This nanobody is designed against the HTH hxlR-type domain-containing protein from Halobacteriales.

Target sequence: MHSAVDEVVCPKRSLEILDYLSEHDESNFSTIEDAVPTSSDVVTERLETLQEYGLVEREERSSRNVRYSLTQDGETFLTHLEEVDEFLQNSRGD

Starting nanobody: EVQLVESGGGVVQPGGSLRLSCVASRIVSRPLRVAWYRQTPGNQRDWLATITLTGRSGYADSVKGRFTVSRDNAKNTVYLQMNSLRPEDTALYYCRDKVQNYWGQGTLVTVSS

Computed backbone of the complex, before any changes:
């Protein structure tokens, strides 16, 4: 099965990066890397994919000051996922 | 009509505590992902904390360990508990629903002896 949701949700650490950005304001690369323990190459690849889908934006304020944050679409996307998670928990009868 | 309303601001001595509330109006759906900001005159709003729909939270370094964000979904309310307050925490405090892009009007916190 192949879909846009799969490309965003299924890769390792992708949701952890989104969760971190949803819980914080803007973050630089090293802060994200420290919060989501995986290789720098994986973090880079995930951030590139999330930017391609318009869920994350990258702002280069200077050559040494690059910041990542959720876009409005990213905020909405994660809220939909949280609503789905809430639905599934309730379906278990918890 | 106002979609979020902050309350709980006031004057407090250094080392004191305050709890701010951010309440969604009756006609607005529940708060989704709410962030707290503060602003001093002539400056941009500074992000302080965010709480997600499911209750996960993150904090700016300047307030981590002193401020706690929480929510009561039955009351459509988000709280900011502020402990160990300092004069530099004096500011106008705002809540914002980052998903629905609603802002409150702000509540003033003054920390002085």
């Amino acid at each position: 099965m192949h879909s846009a949701v799969d490309e965003v949700v299924c890769p390792k650490r992708s949701l952890e990066i989104l969760d971190y950005l949803s819980e914080h304001d803007e973050s630089n690369f090293s802060t994200i890397e420290d919060a989501v323990p995986t290789s720098s190459d994986v973090v880079t690849e995930r951030l590139e994919t999330l930017q391609e889908y318009g869920l994350v934006e990258r702002e280069e304020r200077s050559s040494r000051n690059v910041r990542y944050s959720l876009t409005q679409d990213g905020e909405t996307f994660l809220t939909h996922l949280e609503e789905v998670d809430e639905f599934l928990q309730n379906s278990r009868g918890d | 009509e106002v979609q979020l309303v902050e309350s709980g601001g006031g004057v407090v001595q250094p080392g004191g505590s305050l709890r701010l509330s951010c309440v969604a109006s009756r006609i607005v759906s529940r708060p989704l992902r709410v962030a707290w900001y503060r602003q001093t005159p002539g400056n941009q709003r500074d992000w302080l904390a965010t709480i997600t729909l499911t209750g996960r939270s993150g904090y700016a370094d300047s307030v981590k360990g002193r401020f706690t964000v929480s929510r009561d979904n039955a009351k459509n309310t988000v709280y900011l508990q502020m402990n160990s307050l300092r004069p530099e925490d004096t500011a106008l405090y705002y809540c914002r629903d980052k998903v629905q892009n609603y802002w409150g009007q702000g509540t003033l916190v003054t920390v002085s002896s």

Everything below is computed, not measured: a structure prediction model builds each complex, and each call on binding rests on how that model scores the interface. Residues are numbered sequentially along each chain.

Q: The first variant carries T54N/R56D, two substitutions in the binder's CDR2. How does it compare with the starting design?

A: It ranks lower, so the starting design remains the baseline. There, binder T54 rests against target E82, while binder R56 forms salt bridges with target D19, E23 and E82. The model finds no reliable placement for the variant, so its new contacts can't be read. A likely reason for the drop is charge: D56 would put a negative side chain among target acids that R56 was pairing with. What T54N adds is unknown.

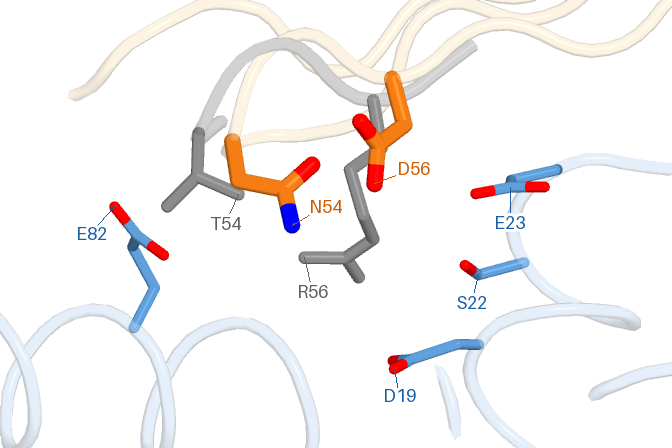
Close-up of T54N/R56D near target D19, S22, E23 and E82, with the old side chains in gray, the new ones in orange and the target's residues in blue. The close-ups each come from a single predicted structure, whose polar contacts are dashed; the text follows the consensus of the predictions, so the two can differ.

Q: What does T54L/Y59W do, again in CDR2?

A: This variant is less likely to bind, by the model, and the baseline stands. Binder T54 lies against target E82, and binder Y59 only grazes target H24. Once more the predicted placement is too uncertain to show what replaces those contacts. Leucine is greasy and can't hydrogen bond through its side chain, which may suit a charged neighbor like E82 poorly, but the pair can't be separated.

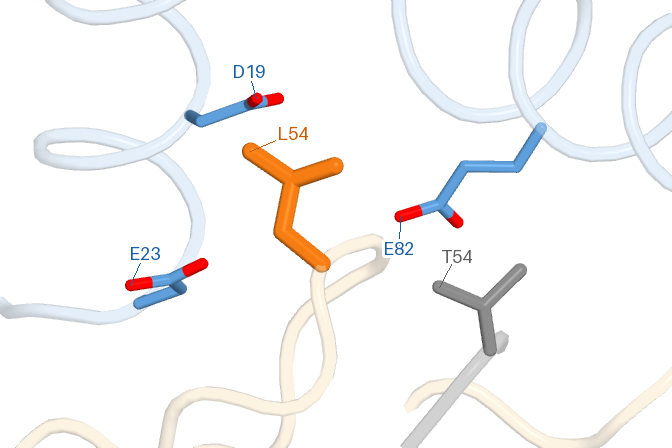
Close-up of T54L, laid onto the earlier design's pose, near target D19, E23 and E82.

Q: And L53Y/G58D, one substitution at either end of the same CDR2 stretch?

A: The variant ranks far lower and is dropped. In the baseline, binder L53 rests on target E82 and hydrogen bonds to it through its own backbone, while binder G58 shares a backbone-to-backbone hydrogen bond with target E23. No trustworthy pose emerges for the variant. One plausible problem is D58, which brings a negative charge close to E23, itself negative.

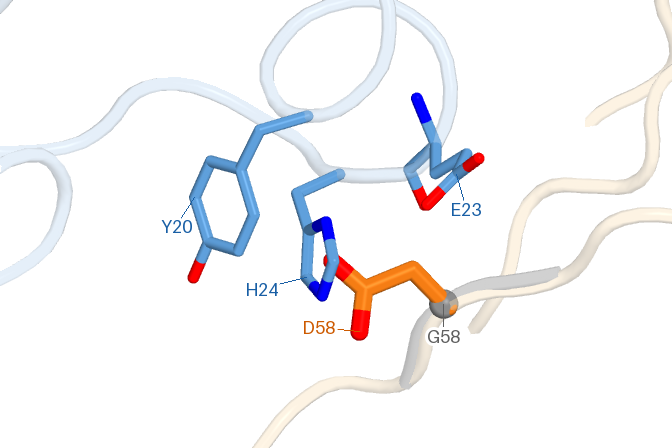
Close-up of G58D, laid onto the earlier design's pose, near target Y20, E23 and H24.

Q: The next variant pairs L32F in CDR1 with T52R in CDR2. Where does it land?

A: It ranks far higher, and both substitutions are carried into a new baseline. Binder L32 sat against target T79 alone; F32 also covers target E82 and E83. Binder T52 merely skimmed the target, whereas R52 forms salt bridges with D19, E23 and E82, hydrogen bonds to S22 and lies along E23. Some contacts are lost, including the L53 backbone hydrogen bond to E82 and the packing of T54 there and of V99 on E75. The likeliest inference is that a positive side chain suits this acidic patch, though the test doesn't divide the credit between R52 and F32.

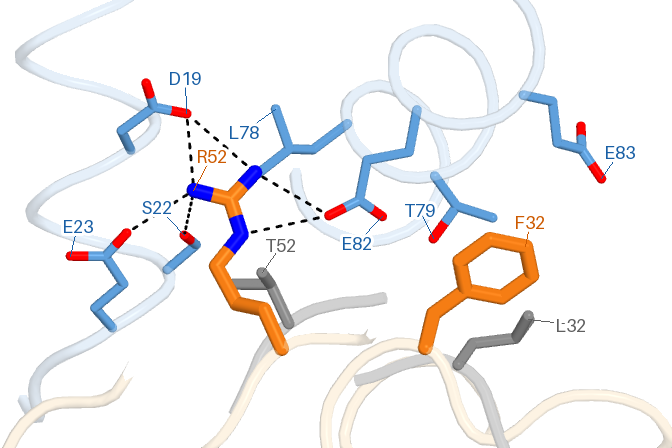
Close-up of L32F/T52R near target D19, S22, E23, L78, T79, E82 and E83.

Q: What follows from R33Y in CDR1 together with L53H in CDR2?

A: The model ranks this variant far lower, and the baseline is unchanged. Binder R33 is a hub: it forms salt bridges with target E75 and E82, hydrogen bonds to T79 and to the backbone of E75, and nestles against S22, E75 and L78. Y33 keeps only light contact with S22, E75 and T79. H53 does gain a hydrogen bond and packing at E82, but binder R30 loses its salt bridge with E86, and F32 loses its packing on T79 and E82. Tyrosine has no positive charge to offer the glutamates, which probably matters here.

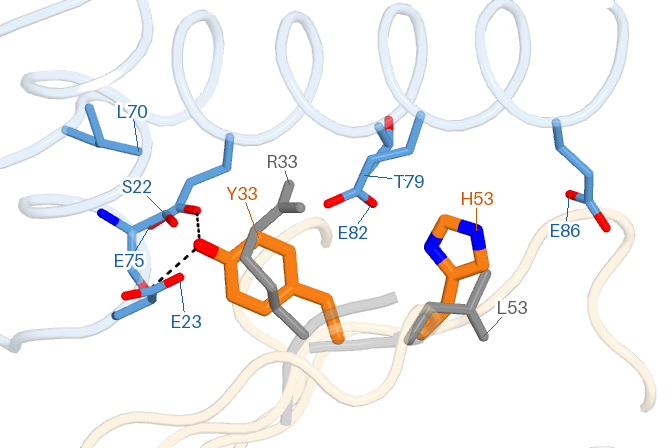
Close-up of R33Y/L53H near target S22, E23, L70, E75, T79, E82 and E86.

Q: How does F32L/V99A fare, with one substitution in CDR1 and one in CDR3?

A: It ranks lower than the baseline, which stays. L32 still touches target T79 but gives up E82 and E83. A99 only brushes Q72 and T79, losing the backbone hydrogen bond that binder V99 makes to Q72, and R33 no longer packs against S22. Leucine is smaller than phenylalanine and not aromatic, which may explain the reduced coverage, but either substitution could be responsible.

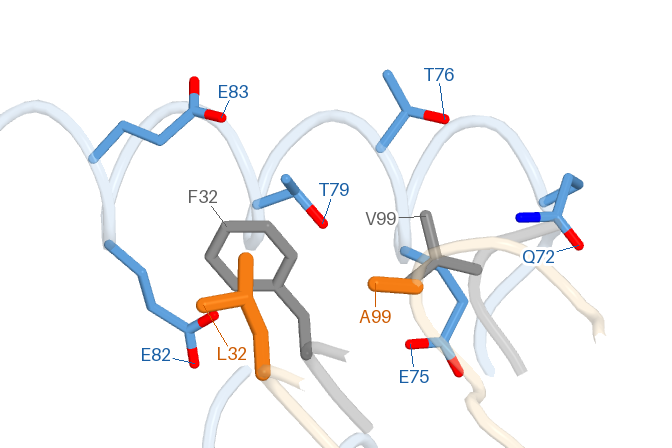
Close-up of F32L/V99A near target Q72, E75, T76, T79, E82 and E83.

Q: Suppose the same two positions become F32Y/V99G instead?

A: This one ranks about level with the baseline, so nothing is carried forward. Y32 keeps the packing on target T79, E82 and E83 and adds a hydrogen bond to E86. G99 retains the backbone hydrogen bond to Q72. Elsewhere, binder R96 and N101 gain contacts with Q72, while R33 trades packing on S22 for packing on E82. Tyrosine preserves the aromatic ring, a reasonable explanation for the contacts holding.

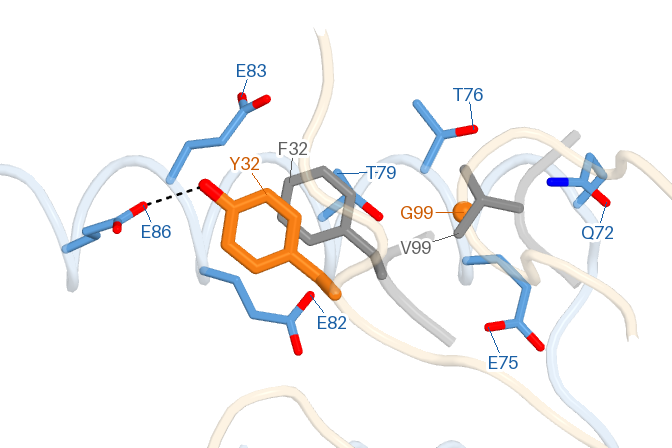
Close-up of F32Y/V99G near target Q72, E75, T76, T79, E82, E83 and E86.

Q: What is the effect of R33K in CDR1 with G58Y in CDR2?

A: Binding is much less likely, by the model, and the variant is set aside. Binder R33 is the hub described above, and G58 now has only slight contact with target E23 and H24. The pose is too unsure to show what K33 and Y58 do. Lysine keeps the positive charge, so loss of charge can't be the cause; the bulk of tyrosine in place of glycine is one possibility.

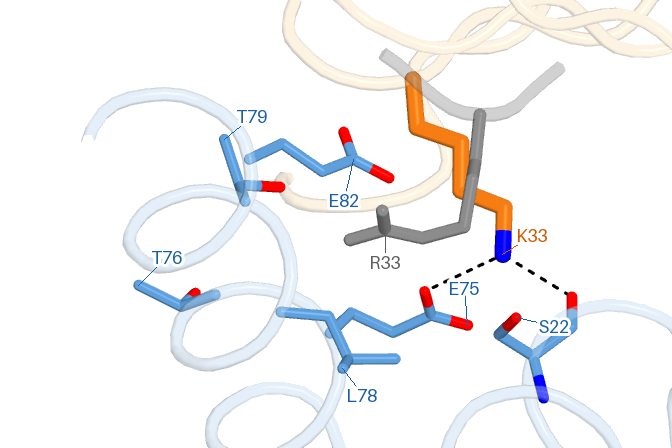
Close-up of R33K near target S22, E75, T76, L78, T79 and E82.

Q: R56S in CDR2 is combined with N101S in CDR3. What is the verdict?

A: The variant ranks lower, leaving the baseline in place. With R52 present, binder R56 concentrates on target E23, through a salt bridge and packing; S56 manages only a hydrogen bond to it. N101 loses a faint contact with Q72. R52 also shifts, gaining packing on D19 and losing its hydrogen bond to S22. Serine is short and uncharged, a probable handicap opposite a glutamate.

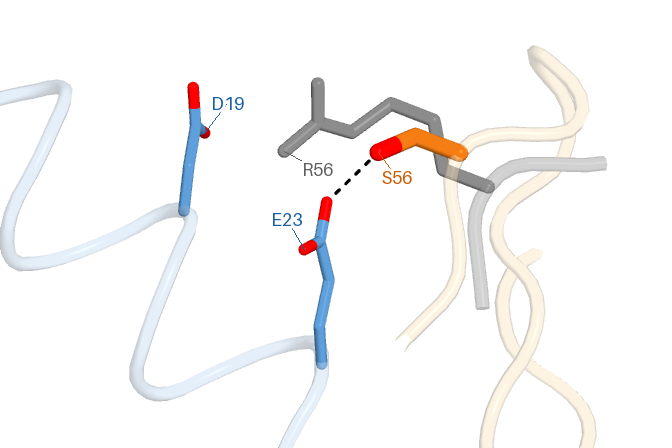
Close-up of R56S near target D19 and E23.

Q: F32L returns, this time with K98R in CDR3. How does the pair rank?

A: Far lower, so the baseline keeps its place. Binder K98 pairs with target E75 through a salt bridge and packing, its side chain hydrogen bonds to the backbone of S22, and its own backbone hydrogen bonds to Q72. F32 covers T79, E82 and E83. The model gives no dependable pose for the variant. Arginine is also positive, so charge alone doesn't account for the fall, and the blame can't be assigned.

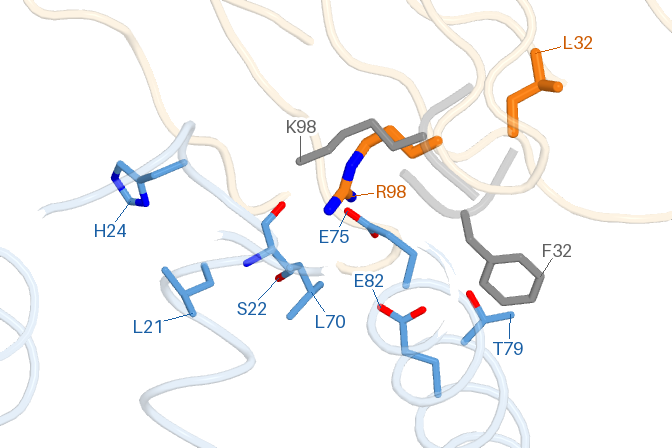
Close-up of F32L/K98R, laid onto the earlier design's pose, near target L21, S22, H24, L70, E75, T79 and E82.

Q: V99A also returns, now beside P31L in CDR1. What changes?

A: The variant ranks higher and becomes the new baseline, carrying both substitutions. The contacts hardly show why. Neither P31 nor L31 has a lasting contact with the target, A99 keeps the backbone hydrogen bond to Q72 that V99 made, and R33 even loses its packing on S22. The gain belongs to the pair, with its cause unresolved.

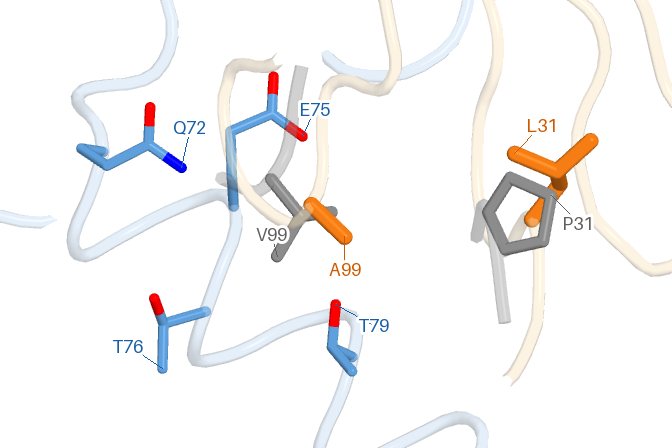
Close-up of P31L/V99A near target Q72, E75, T76 and T79.

Q: What about F32G/R33I, neighbors in CDR1?

A: It ranks lower, and the baseline holds. G32 has no lasting contact in place of phenylalanine's packing on target T79, E82 and E83. I33 rests against E75 but loses the salt bridges to E75 and E82 and the hydrogen bonds. CDR2 compensates in part, with R52, L53 and T54 all gaining contacts at E82, although R52 loses its hydrogen bond to S22 and K98 its backbone one to Q72. Isoleucine's lack of charge is a likely contributor.

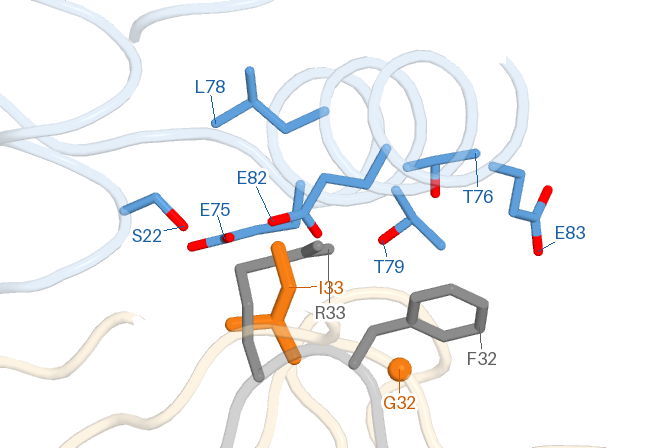
Close-up of F32G/R33I near target S22, E75, T76, L78, T79, E82 and E83.

Q: Within CDR2, how does T50V/R52K perform?

A: Its ranking is far lower, so it isn't adopted. V50 still packs against target E23, as T50 does. K52 keeps the salt bridges with D19 and E23 and the hydrogen bond to S22, but loses the salt bridge with E82. R56 also loses its packing on E23, and K98 its hydrogen bond to the backbone of S22. Lysine has the same charge as arginine but fewer groups for hydrogen bonding, which may contribute; the contacts alone don't explain so large a drop.

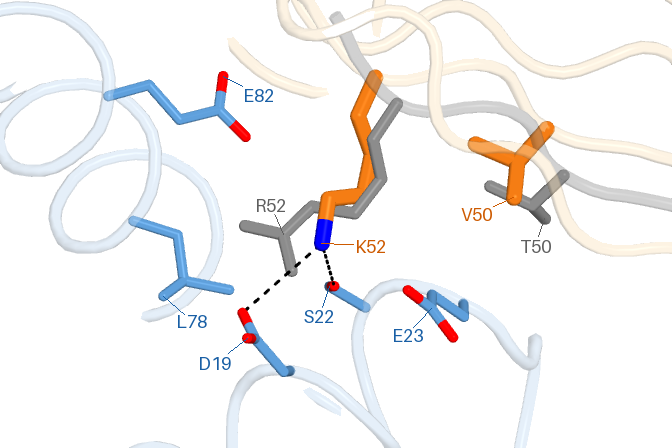
Close-up of T50V/R52K near target D19, S22, E23, L78 and E82.

Q: G58P in CDR2 comes with R96E in CDR3. What does the model say?

A: It ranks the variant far lower, and the baseline remains. Both original residues have only glancing contacts, binder G58 with target E23 and H24, and R96 with Q72. No reliable pose shows what follows. Turning R96 into a negative residue near an acidic surface is a plausible liability, but proline at 58 may matter as much.

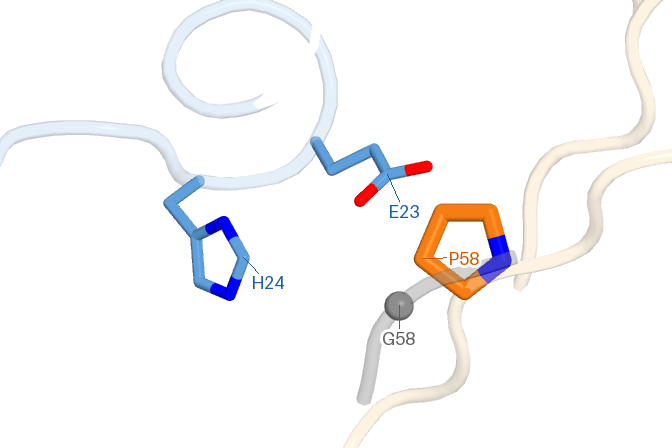
Close-up of G58P near target E23 and H24.

Q: How does T50W/Q100H, spanning CDR2 and CDR3, compare?

A: The variant is less likely to bind, by the model, and isn't kept. W50 still packs on target E23, and H100 brushes Q72 just as Q100 does. Around them, R33 gains a hydrogen bond to S22 and binder Y37 reaches D25, but R52 and R56 both lose their packing on E23, and R52 its hydrogen bond to S22. Tryptophan's bulk may be crowding the arginines.

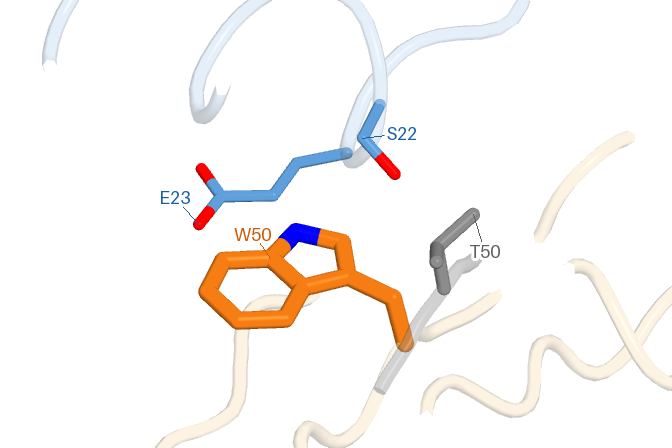
Close-up of T50W near target S22 and E23.

Q: What results from F32N in CDR1 with S57E in CDR2?

A: A far lower ranking, with the baseline unchanged. N32 only skims target T79, E82 and E83, where F32 packs firmly. E57 loses the slight contact S57 has with E23, and A99 loses its backbone hydrogen bond to Q72; packing of W47 on E23 is the one gain. Asparagine is small and has no ring, which probably costs coverage, while a new negative charge near E23 may hurt too.

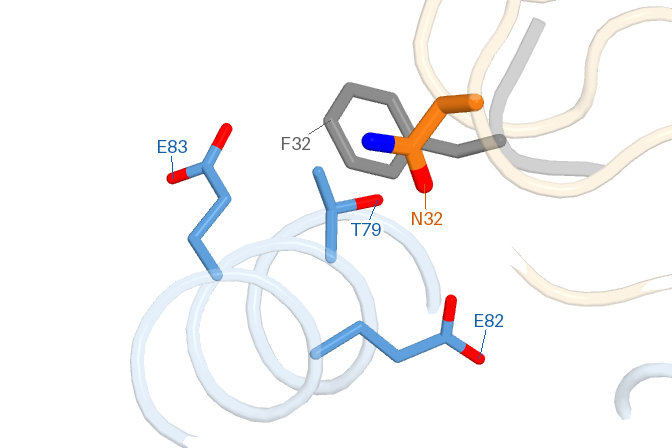
Close-up of F32N near target T79, E82 and E83.

Q: Finally, what does F32Y do alongside L53V in CDR2?

A: It ranks about the same as the baseline, so it isn't carried forward. Y32 keeps the packing on target T79, E82 and E83 and adds packing and a hydrogen bond at E86. V53 touches E82 and E86 as lightly as L53 did. R33 loses its packing on L78. The extra contact at E86 brings no predicted advantage.

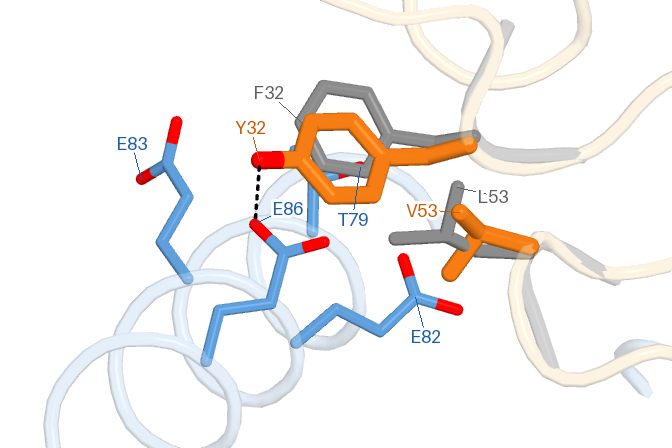
Close-up of F32Y/L53V near target T79, E82, E83 and E86.

The best design overall is therefore the baseline carrying P31L, L32F, T52R and V99A. It ranks far higher than the start, with a predicted interface of moderate confidence.

Final nanobody: EVQLVESGGGVVQPGGSLRLSCVASRIVSRLFRVAWYRQTPGNQRDWLATIRLTGRSGYADSVKGRFTVSRDNAKNTVYLQMNSLRPEDTALYYCRDKAQNYWGQGTLVTVSS

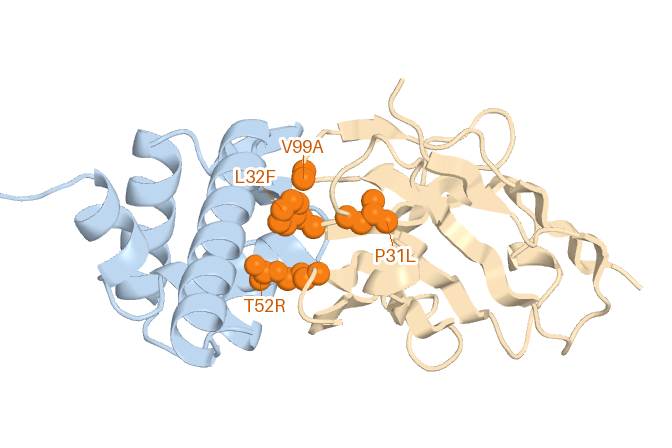
The whole final complex, with the target in pale blue, the binder in pale orange and the side chains that differ from the start as orange spheres.

What this target wants, as far as the predictions go, is positive charge set against its acidic helices. Binder R33 answers E75 and E82, R52 answers D19, E23 and E82, R56 answers E23, and K98 answers E75. Every variant that changes one of these ranks lower, though always alongside another substitution. Charge alone may not be enough, since lysine at 33 or 52 and arginine at 98 all appear in variants that rank far lower.

Position 32 favors an aromatic side chain over T79, E82 and E83: phenylalanine and tyrosine rank alike, while variants with leucine, glycine or asparagine rank lower. Position 99 seems to need little side chain, because its contact with Q72 runs through the backbone; alanine appears in both a better and a worse variant, so its partner matters. The predictions also favor leaving G58 alone, as aspartate, tyrosine and proline there all come with large drops, and keeping T50 and T54, though less firmly. Above all, they advise against adding negative charge near E23.